Designing a minibinder against a Streptomyces peptidoglycan-binding protein

A tyrosine in a loop is the landmark of this site, offering a binder a broad aromatic ring to lie against. The target is a peptidoglycan-binding domain-containing protein from an unclassified Streptomyces, possibly a single domain of it, and the binder is a helical protein of 94 residues. Every structure and outcome here is computed, and none is measured.

Target sequence: MGPGDRGAAVTHLQVLLFDQGKTYVSTTGVYDSATVRAVREIQREHGITGDRPGYYGPATRAALEAG

Starting binder: SNYSEEEVQDILAEVGRELLRRTRRYKKSLVRLVFSKYRAPFQRAGRKIVERAEGKSKEEVRDEILEEYLKIFRDGVREVRREARRAKRAKKSQ

Predicted structure:
């Protein structure tokens, strides 16, 4: 899942990002630049190298869902 | 306000980063719970301040939102802790 994607899955991601303290993320359901930025920050914070930077892949999902 | 969507995102990004810095001393699980429980109040406050920002500098708007977010966060922490005390008392009275 990545830039330009939209739908309920993107909304769910945005809620998870907001709940992690990324308060600049809207819950629009559009994978916008704020969403890309928040995902990159999560990846940096958790040392994730297995997913494309700014893209919500399996490694990033595991980190967000673990809390 | 006549800020563009990009400018609004930039302002909120700065506020969000500073809010995270100001709340680092709290346990991560508590911070997450407060953000989750009070997401709508945070979003409403940020949007409202941006909408009323005509004539204000970006710095002034940023500081205003940050101050409001810190207030919401601190009130949220107090409420979460109060709820935890109530839940504990309810269990003991079973």
């Amino acid at each position: 899942m990545g830039p330009g994607d939209r739908g309920a899955a993107v909304t769910h991601l945005q809620v998870l990002l907001f709940d992690q303290g990324k308060t600049y993320v809207s819950t629009t359901g559009v994978y916008d630049s704020a969403t890309v930025r928040a995902v990159r920050e999560i990846q940096r914070e958790h040392g994730i190298t297995g997913d494309r930077p700014g893209y919500y892949g399996p490694a990033t999902r595991a980190a967000l869902e673990a809390g | 306000s006549n800020y563009s969507e990009e400018e609004v995102q930039d302002i909120l990004a700065e506020v969000g980063r500073e809010l995270l810095r100001r709340t680092r001393r709290y346990k991560k699980s508590l911070v997450r719970l407060v953000f989750s429980k009070y997401r709508a109040p945070f979003q409403r406050a940020g949007r409202k301040i941006v909408e009323r920002a005509e004539g204000k500098s970006k710095e002034e708007v940023r500081d205003e939102i940050l101050e409001e977010y810190l207030k919401i966060f601190r009130d949220g922490v107090r409420e979460v802790r109060r709820e935890a005390r109530r839940a504990k008392r309810a269990k003991k009275s079973q």

At the start, L12 and A13 in binder helix 1 rest against that tyrosine, target Y24. In helix 2, F42 and Q43 meet target F18, F35 lies against target D19, and R32 hydrogen-bonds to the backbone of target G67. Binder R39 spans target V15 and F18 and forms a salt bridge with target D19. From helix 3, Y69 reaches target T23.

Each variant is made from and compared with the best design so far, called the reference. All swaps are in the binder.

1. What does Q9W+L12N do in helix 1? Result: It ranks about level with the reference, which stays. Q9 only grazes target S33 and A34, whereas the larger tryptophan lies against both and against target Y24 and R37. N12 keeps leucine's contact with target Y24 and makes a backbone hydrogen bond to target T23. The added contacts bring no net gain, though one swap may be offsetting the other.

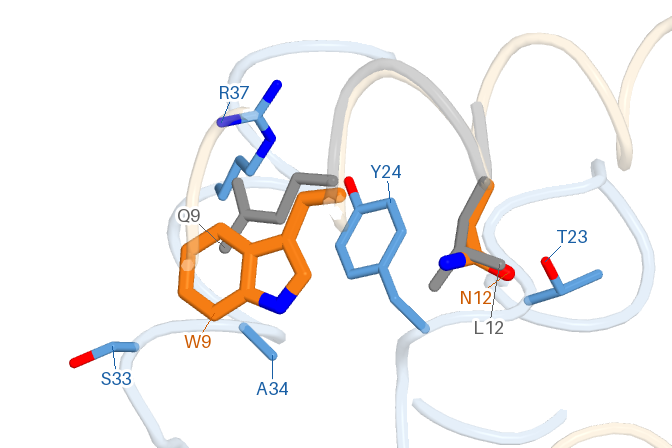
Q9W+L12N beside target T23, Y24, S33, A34 and R37, with old side chains gray, new ones orange and target residues blue. These views use one predicted model apiece and draw its polar contacts as dashes; a bond that most other predictions lack is treated as absent in the text.

2. How does L12M+Y69E, in helices 1 and 3, fare? Result: It is predicted to weaken binding. In the reference, L12 meets target Y24 and Y69 meets target T23, but the variant cannot be placed reliably. Trading an aromatic ring for a carboxylate may remove useful packing, although the methionine could also be responsible.

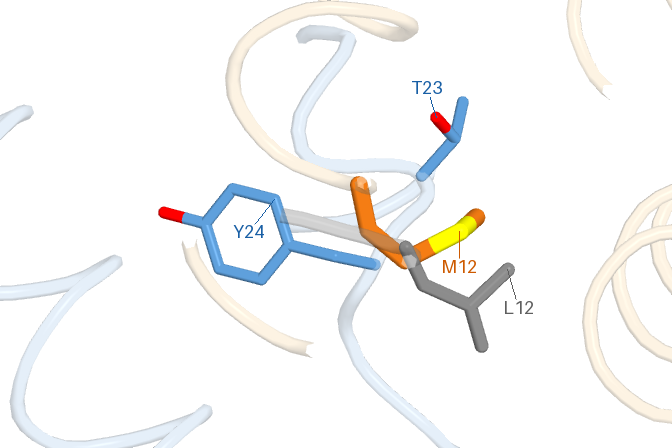
L12M with target T23 and Y24.

3. What happens with G16F, in helix 1? Result: The variant ranks lower. G16 sits just within reach of target G21 and T23, and with phenylalanine there the binding arrangement becomes uncertain. Glycine has no side chain, so it plausibly lets the helix approach the target loop more closely than a ring would allow.

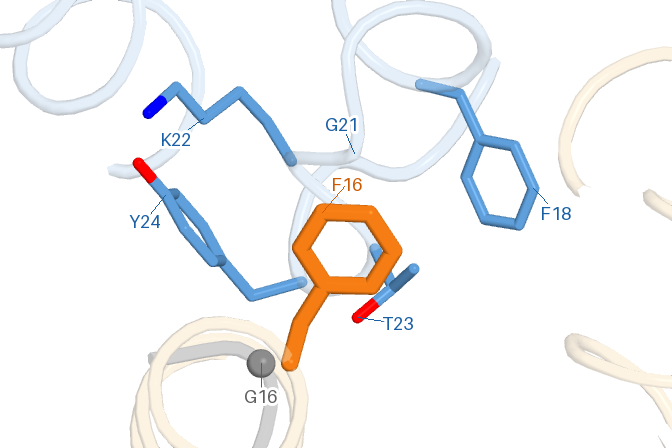
G16F overlaid on the earlier pose, with target F18, G21, K22, T23 and Y24.

4. What comes of L20K+R32S, in helices 1 and 2? Result: The pair is computed to be unfavorable. L20 brushes target Q20 and G21, while R32 hydrogen-bonds to the backbone of target G67. Serine is probably too short for that bond, and lysine adds charge at a formerly nonpolar position. With no dependable model of the complex, either could be the cause.

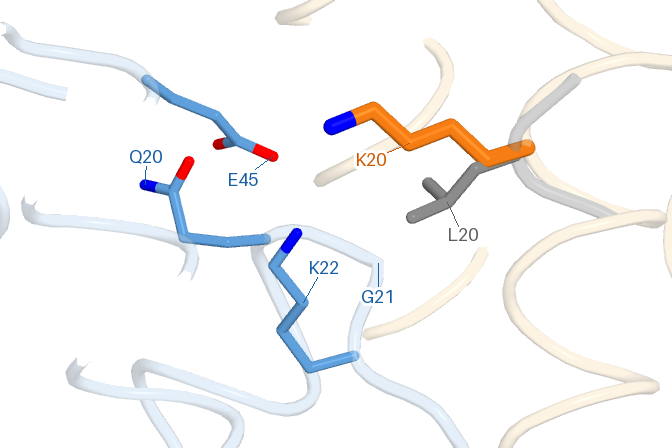
L20K overlaid on the earlier pose, near target Q20, G21, K22 and E45.

5. Does S36P, in helix 2, change the ranking? Result: It is essentially neutral and is not kept. Serine makes marginal contact with target D19, and proline has no consistent partner. Proline often disturbs a helix, but no such cost shows in this ranking.

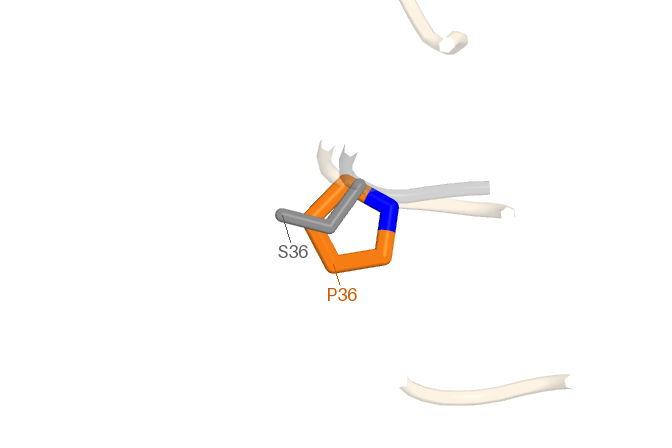
S36P, with no target residue close enough to be drawn.

6. Where does G16Q+Q43T, in helices 1 and 2, rank? Result: It is inferior by the score. The reference has G16 close to target G21 and T23, and Q43 against target F18; the variant's placement is unreliable. Glutamine may crowd the loop, or the shorter, branched threonine may fail to reach the ring.

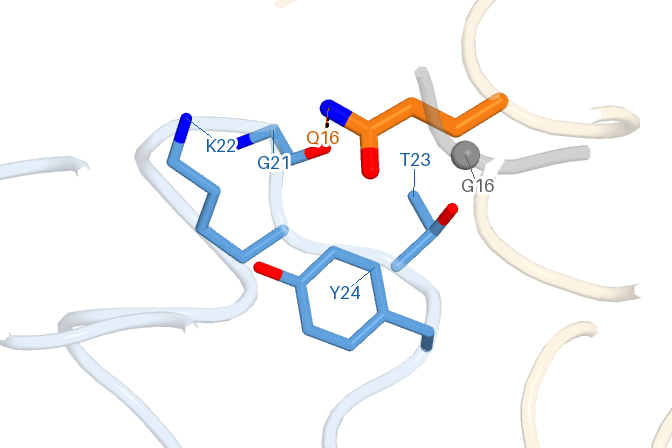
G16Q beside target G21, K22, T23 and Y24.

7. What about K28Y+Y69N, in helices 2 and 3? Result: This pair is predicted to weaken binding. K28 only skims target G67, whereas Y69 rests on target T23, and no trustworthy pose emerges once both are replaced. As in variant 2, losing the ring at binder position 69 is a possible cause, but neither variant isolates it.

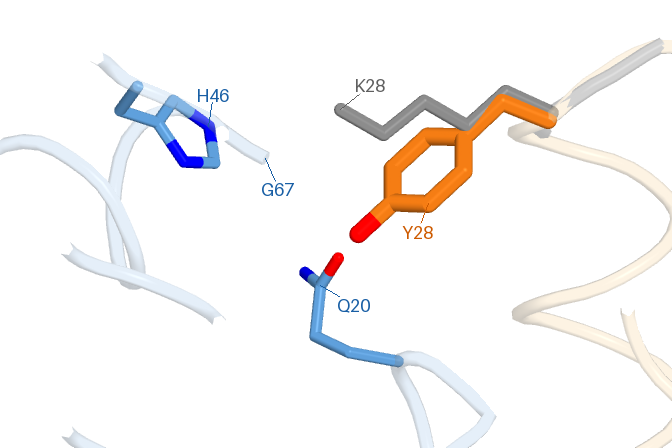
K28Y overlaid on the earlier pose, with target Q20, H46 and G67.

8. How does G16Y+R32D, in helices 1 and 2, compare? Result: It ranks lower, and its position on the target is uncertain. Tyrosine adds bulk where glycine approaches target G21 and T23, while aspartate reverses the charge of the residue that bonds to target G67. Phenylalanine, glutamine and tyrosine at binder position 16 all appear in losing variants, which suggests there is little room.

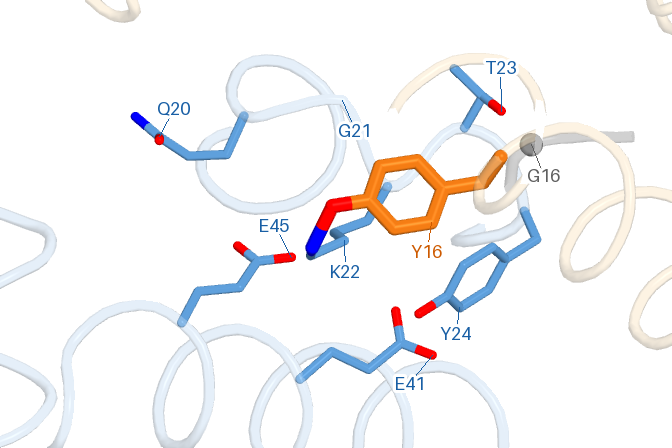
G16Y with target Q20, G21, K22, T23 and Y24.

9. What does Y3F do in the loop at the binder's N-terminus? Result: It ranks higher and becomes the reference. The swap removes only a hydroxyl group, and neither tyrosine nor phenylalanine touches the target consistently. Contacts at this position do not explain the gain.

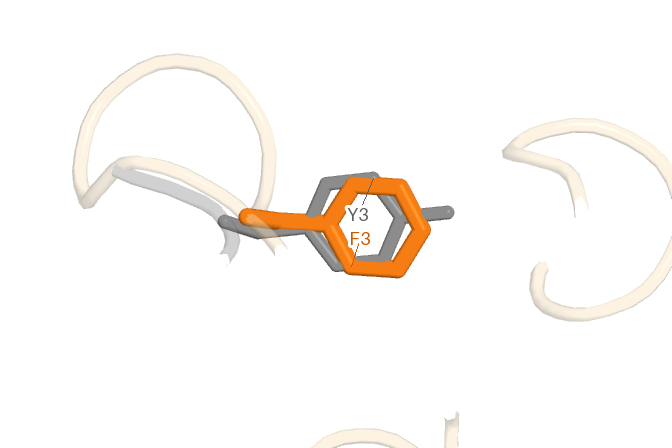
Y3F, with no target residue within drawing distance.

10. What follows from Y69W, in helix 3? Result: The swap is computed to be unfavorable. Both rings lie against target T23, but elsewhere binder Q9 loses its contacts with target Y24 and R37, including a hydrogen bond to the latter. Binder R17 also comes near the like charge of target R37. The larger ring may shift the binder at the expense of helix 1.

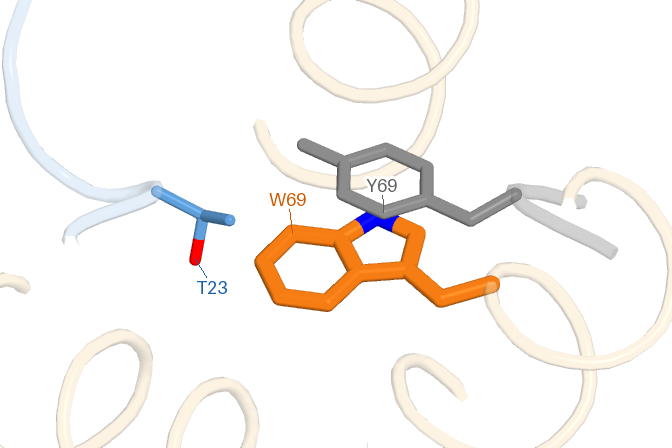
Y69W next to target T23.

11. How does helix 1 respond to L12E? Result: The swap is predicted to weaken binding greatly. In the reference, L12 nestles against target T23 and Y24 and makes a backbone hydrogen bond to the former. With glutamate, no reliable arrangement is found. A likely reason is the cost of taking a carboxylate out of water to set it against an aromatic ring.

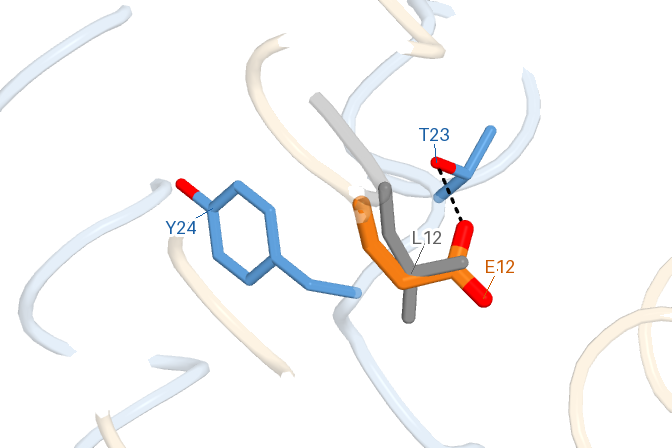
L12E beside target T23 and Y24.

12. What is the effect of F35M+R78K, in helices 2 and 3? Result: The variant ranks far higher, and both swaps are carried forward. F35 contacts target D19, while M35 reaches target F18 as well. Binder Q9 gains a hydrogen bond to target S33 and loses one to target R37, and R32 regains its bond to target G67. Meanwhile L12 stops packing against target T23, and Q43 loses a bond to the backbone of target V25. Flexible methionine may fit better than a rigid ring. Position 78 has no lasting target contact before or after, but its share cannot be separated.

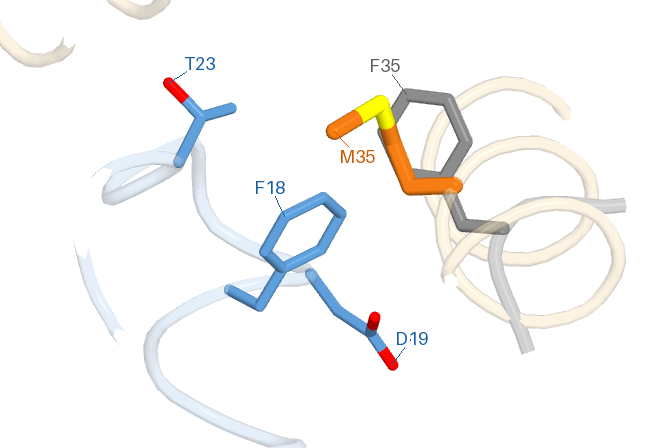
F35M with target F18, D19 and T23.

13. How does L12I+R32L, in helices 1 and 2, turn out? Result: It is far inferior by the score. I12 preserves leucine's contacts and adds packing with target T23. L32 lies against target D19, giving up arginine's contacts with target Q20 and G67, and binder M35 loses touch with target D19. Leucine's side chain cannot make arginine's hydrogen bond, a plausible cause, though isoleucine is also less suited to a helix than leucine.

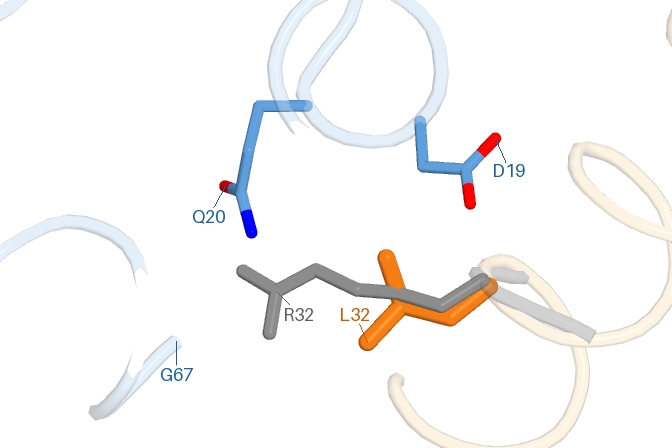
R32L among target D19, Q20 and G67.

14. What does Q9K+R22I do in helix 1? Result: It ranks much lower. Like glutamine, K9 contacts target Y24 and A34 and hydrogen-bonds to target S33, and binder position 22 has no regular partner in either form. The contacts therefore leave the drop unexplained. Repulsion between the lysine and nearby target R37 is one possibility.

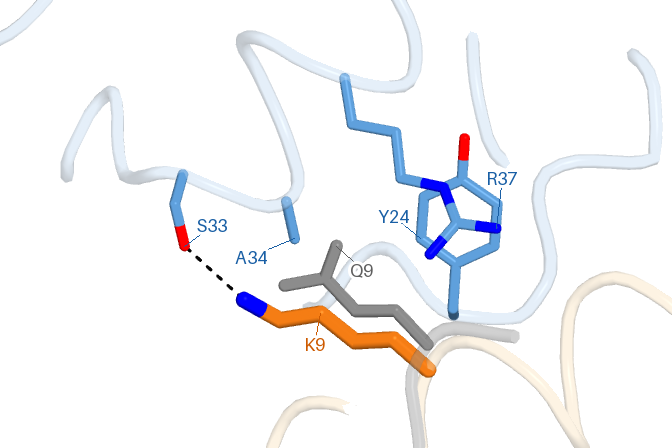
Q9K with target Y24, S33, A34 and R37.

15. What happens with T23A+Y69W, in binder helices 1 and 3? Result: The pair is predicted to strengthen binding and joins the reference. Binder position 23 makes no persistent target contact either way, and W69 keeps tyrosine's contact with the target's own T23. Binder Q43 recovers its bond to the backbone of target V25, while packing is lost between R32 and target G67 and between M35 and target D19. Y69W alone ranks lower in variant 10, so its effect seems to depend on T23A, on the intervening F35M+R78K, or on both; alternatively, T23A outweighs its cost.

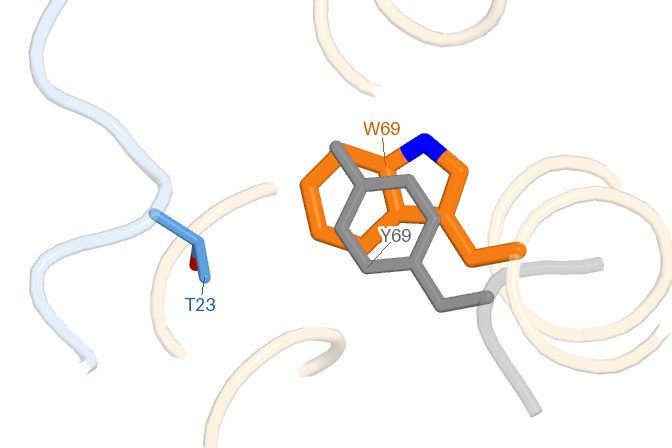
Y69W alongside target T23.

16. How does Q9K+R39K, in helices 1 and 2, fare? Result: It is computed to be strongly unfavorable, and the complex cannot be modelled with confidence. In the reference, Q9 engages target Y24, S33 and A34, and R39 lies across target V15 and F18 while pairing with target D19. Lysine keeps arginine's charge but lacks its flat guanidinium group, which may matter here. However, Q9K also appears in the steep drop of variant 14, so R39K cannot be singled out.

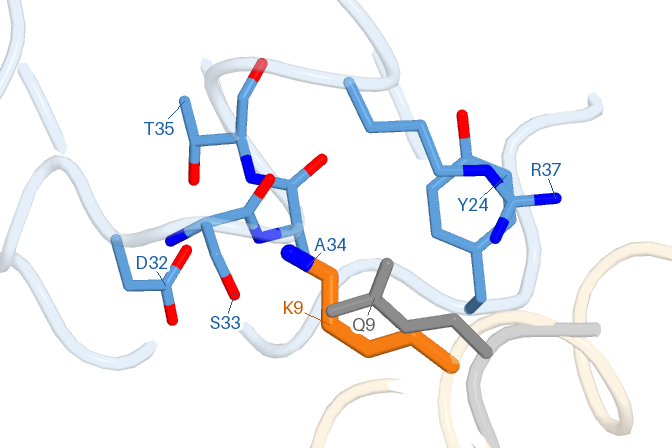
Q9K overlaid on the earlier pose, near target Y24, S33, A34 and R37.

17. What comes of F42W, in helix 2? Result: It is predicted to weaken binding sharply. Tryptophan meets target F18 just as phenylalanine does, but neighboring binder Q43 loses its contact with that ring. The bulkier indole probably disturbs the fit of the side chains that share target F18.

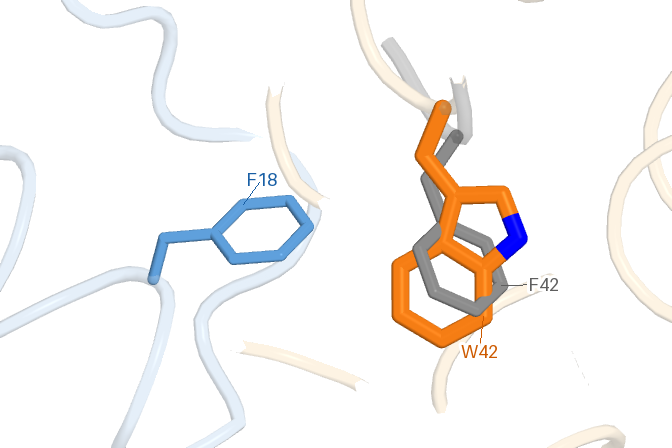
F42W beside target F18.

18. Where does M35F+F42Y, in helix 2, rank? Result: It ranks far lower. M35 sits against target F18, whereas F35 makes only glancing contact with target F18, D19 and T23. Y42 retains the contact with target F18. The looser fit at position 35 agrees with variant 12, although the new hydroxyl at position 42 may carry a cost too.

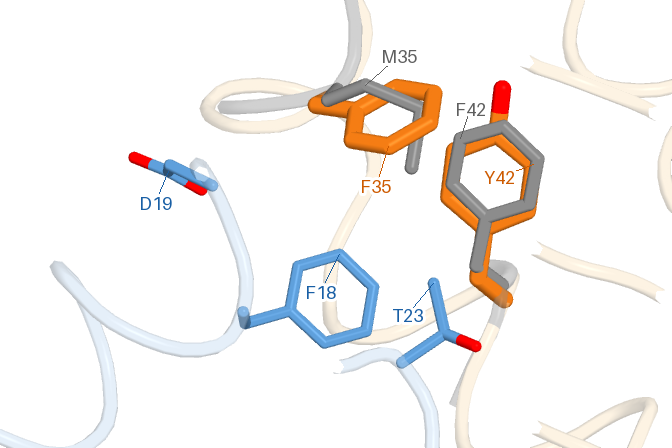
M35F+F42Y with target F18, D19 and T23.

19. What does D10Y+R32N do in helices 1 and 2? Result: The variant is far inferior by the score and has no dependable pose. In the reference, D10 forms a salt bridge with target R37, and R32 bonds to the backbone of target G67. Tyrosine lacks the charge for the first interaction, and asparagine probably lacks the reach for the second.

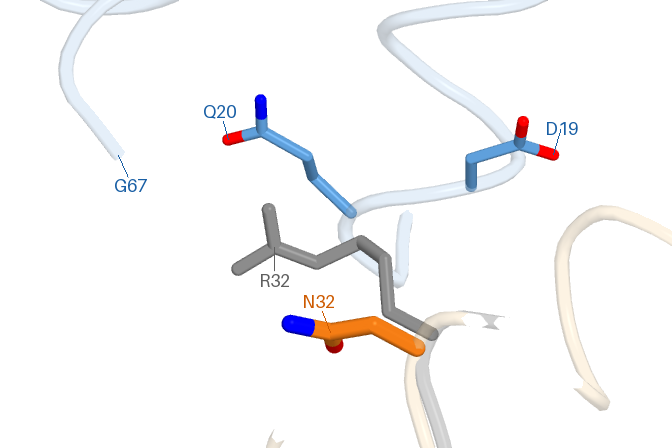
R32N overlaid on the earlier pose, with target D19, Q20 and G67.

The best design is variant 15, which carries Y3F+T23A+F35M+Y69W+R78K. It ranks far higher than the start, and its interface is predicted with confidence.

Final binder: SNFSEEEVQDILAEVGRELLRRARRYKKSLVRLVMSKYRAPFQRAGRKIVERAEGKSKEEVRDEILEEWLKIFRDGVKEVRREARRAKRAKKSQ

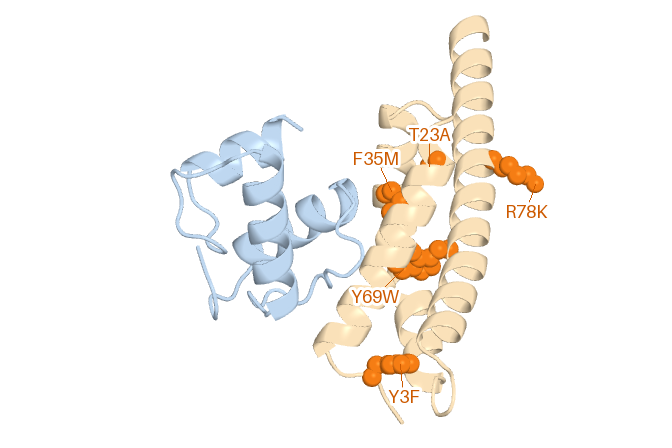
The final complex, with the target pale blue, the binder pale orange and the side chains that differ from the start as orange spheres.

What does this target want from a binder? The predictions favor close packing around its aromatic residues F18 and Y24. Binder M35, R39, F42 and Q43 surround target F18, with phenylalanine preferred over tryptophan at 42 and methionine apparently preferred over phenylalanine at 35. Binder Q9, L12 and A13, all uncharged, cover target Y24. Along the same target loop, L20 meets target G21 and an aromatic residue at 69 meets target T23, with glycine retained at binder position 16.

Around this packing, the favored design gives the target's charges opposite partners: R39 for target D19 and D10 for target R37. Hydrogen bonds run from Q9 to target S33, from S36 to target D19, and from the long polar residues R32 and Q43 to the backbone of target G67 and V25, respectively.

The predictions argue most directly against a negative charge at binder position 12, bulk at 16 and a larger ring at 42. Paired swaps also cast doubt on lysine at 9, small polar or acidic residues at 69, and replacing arginine at 32 or 39. Positions away from the interface still deserve testing, since Y3F ranks higher without any lasting target contact of its own.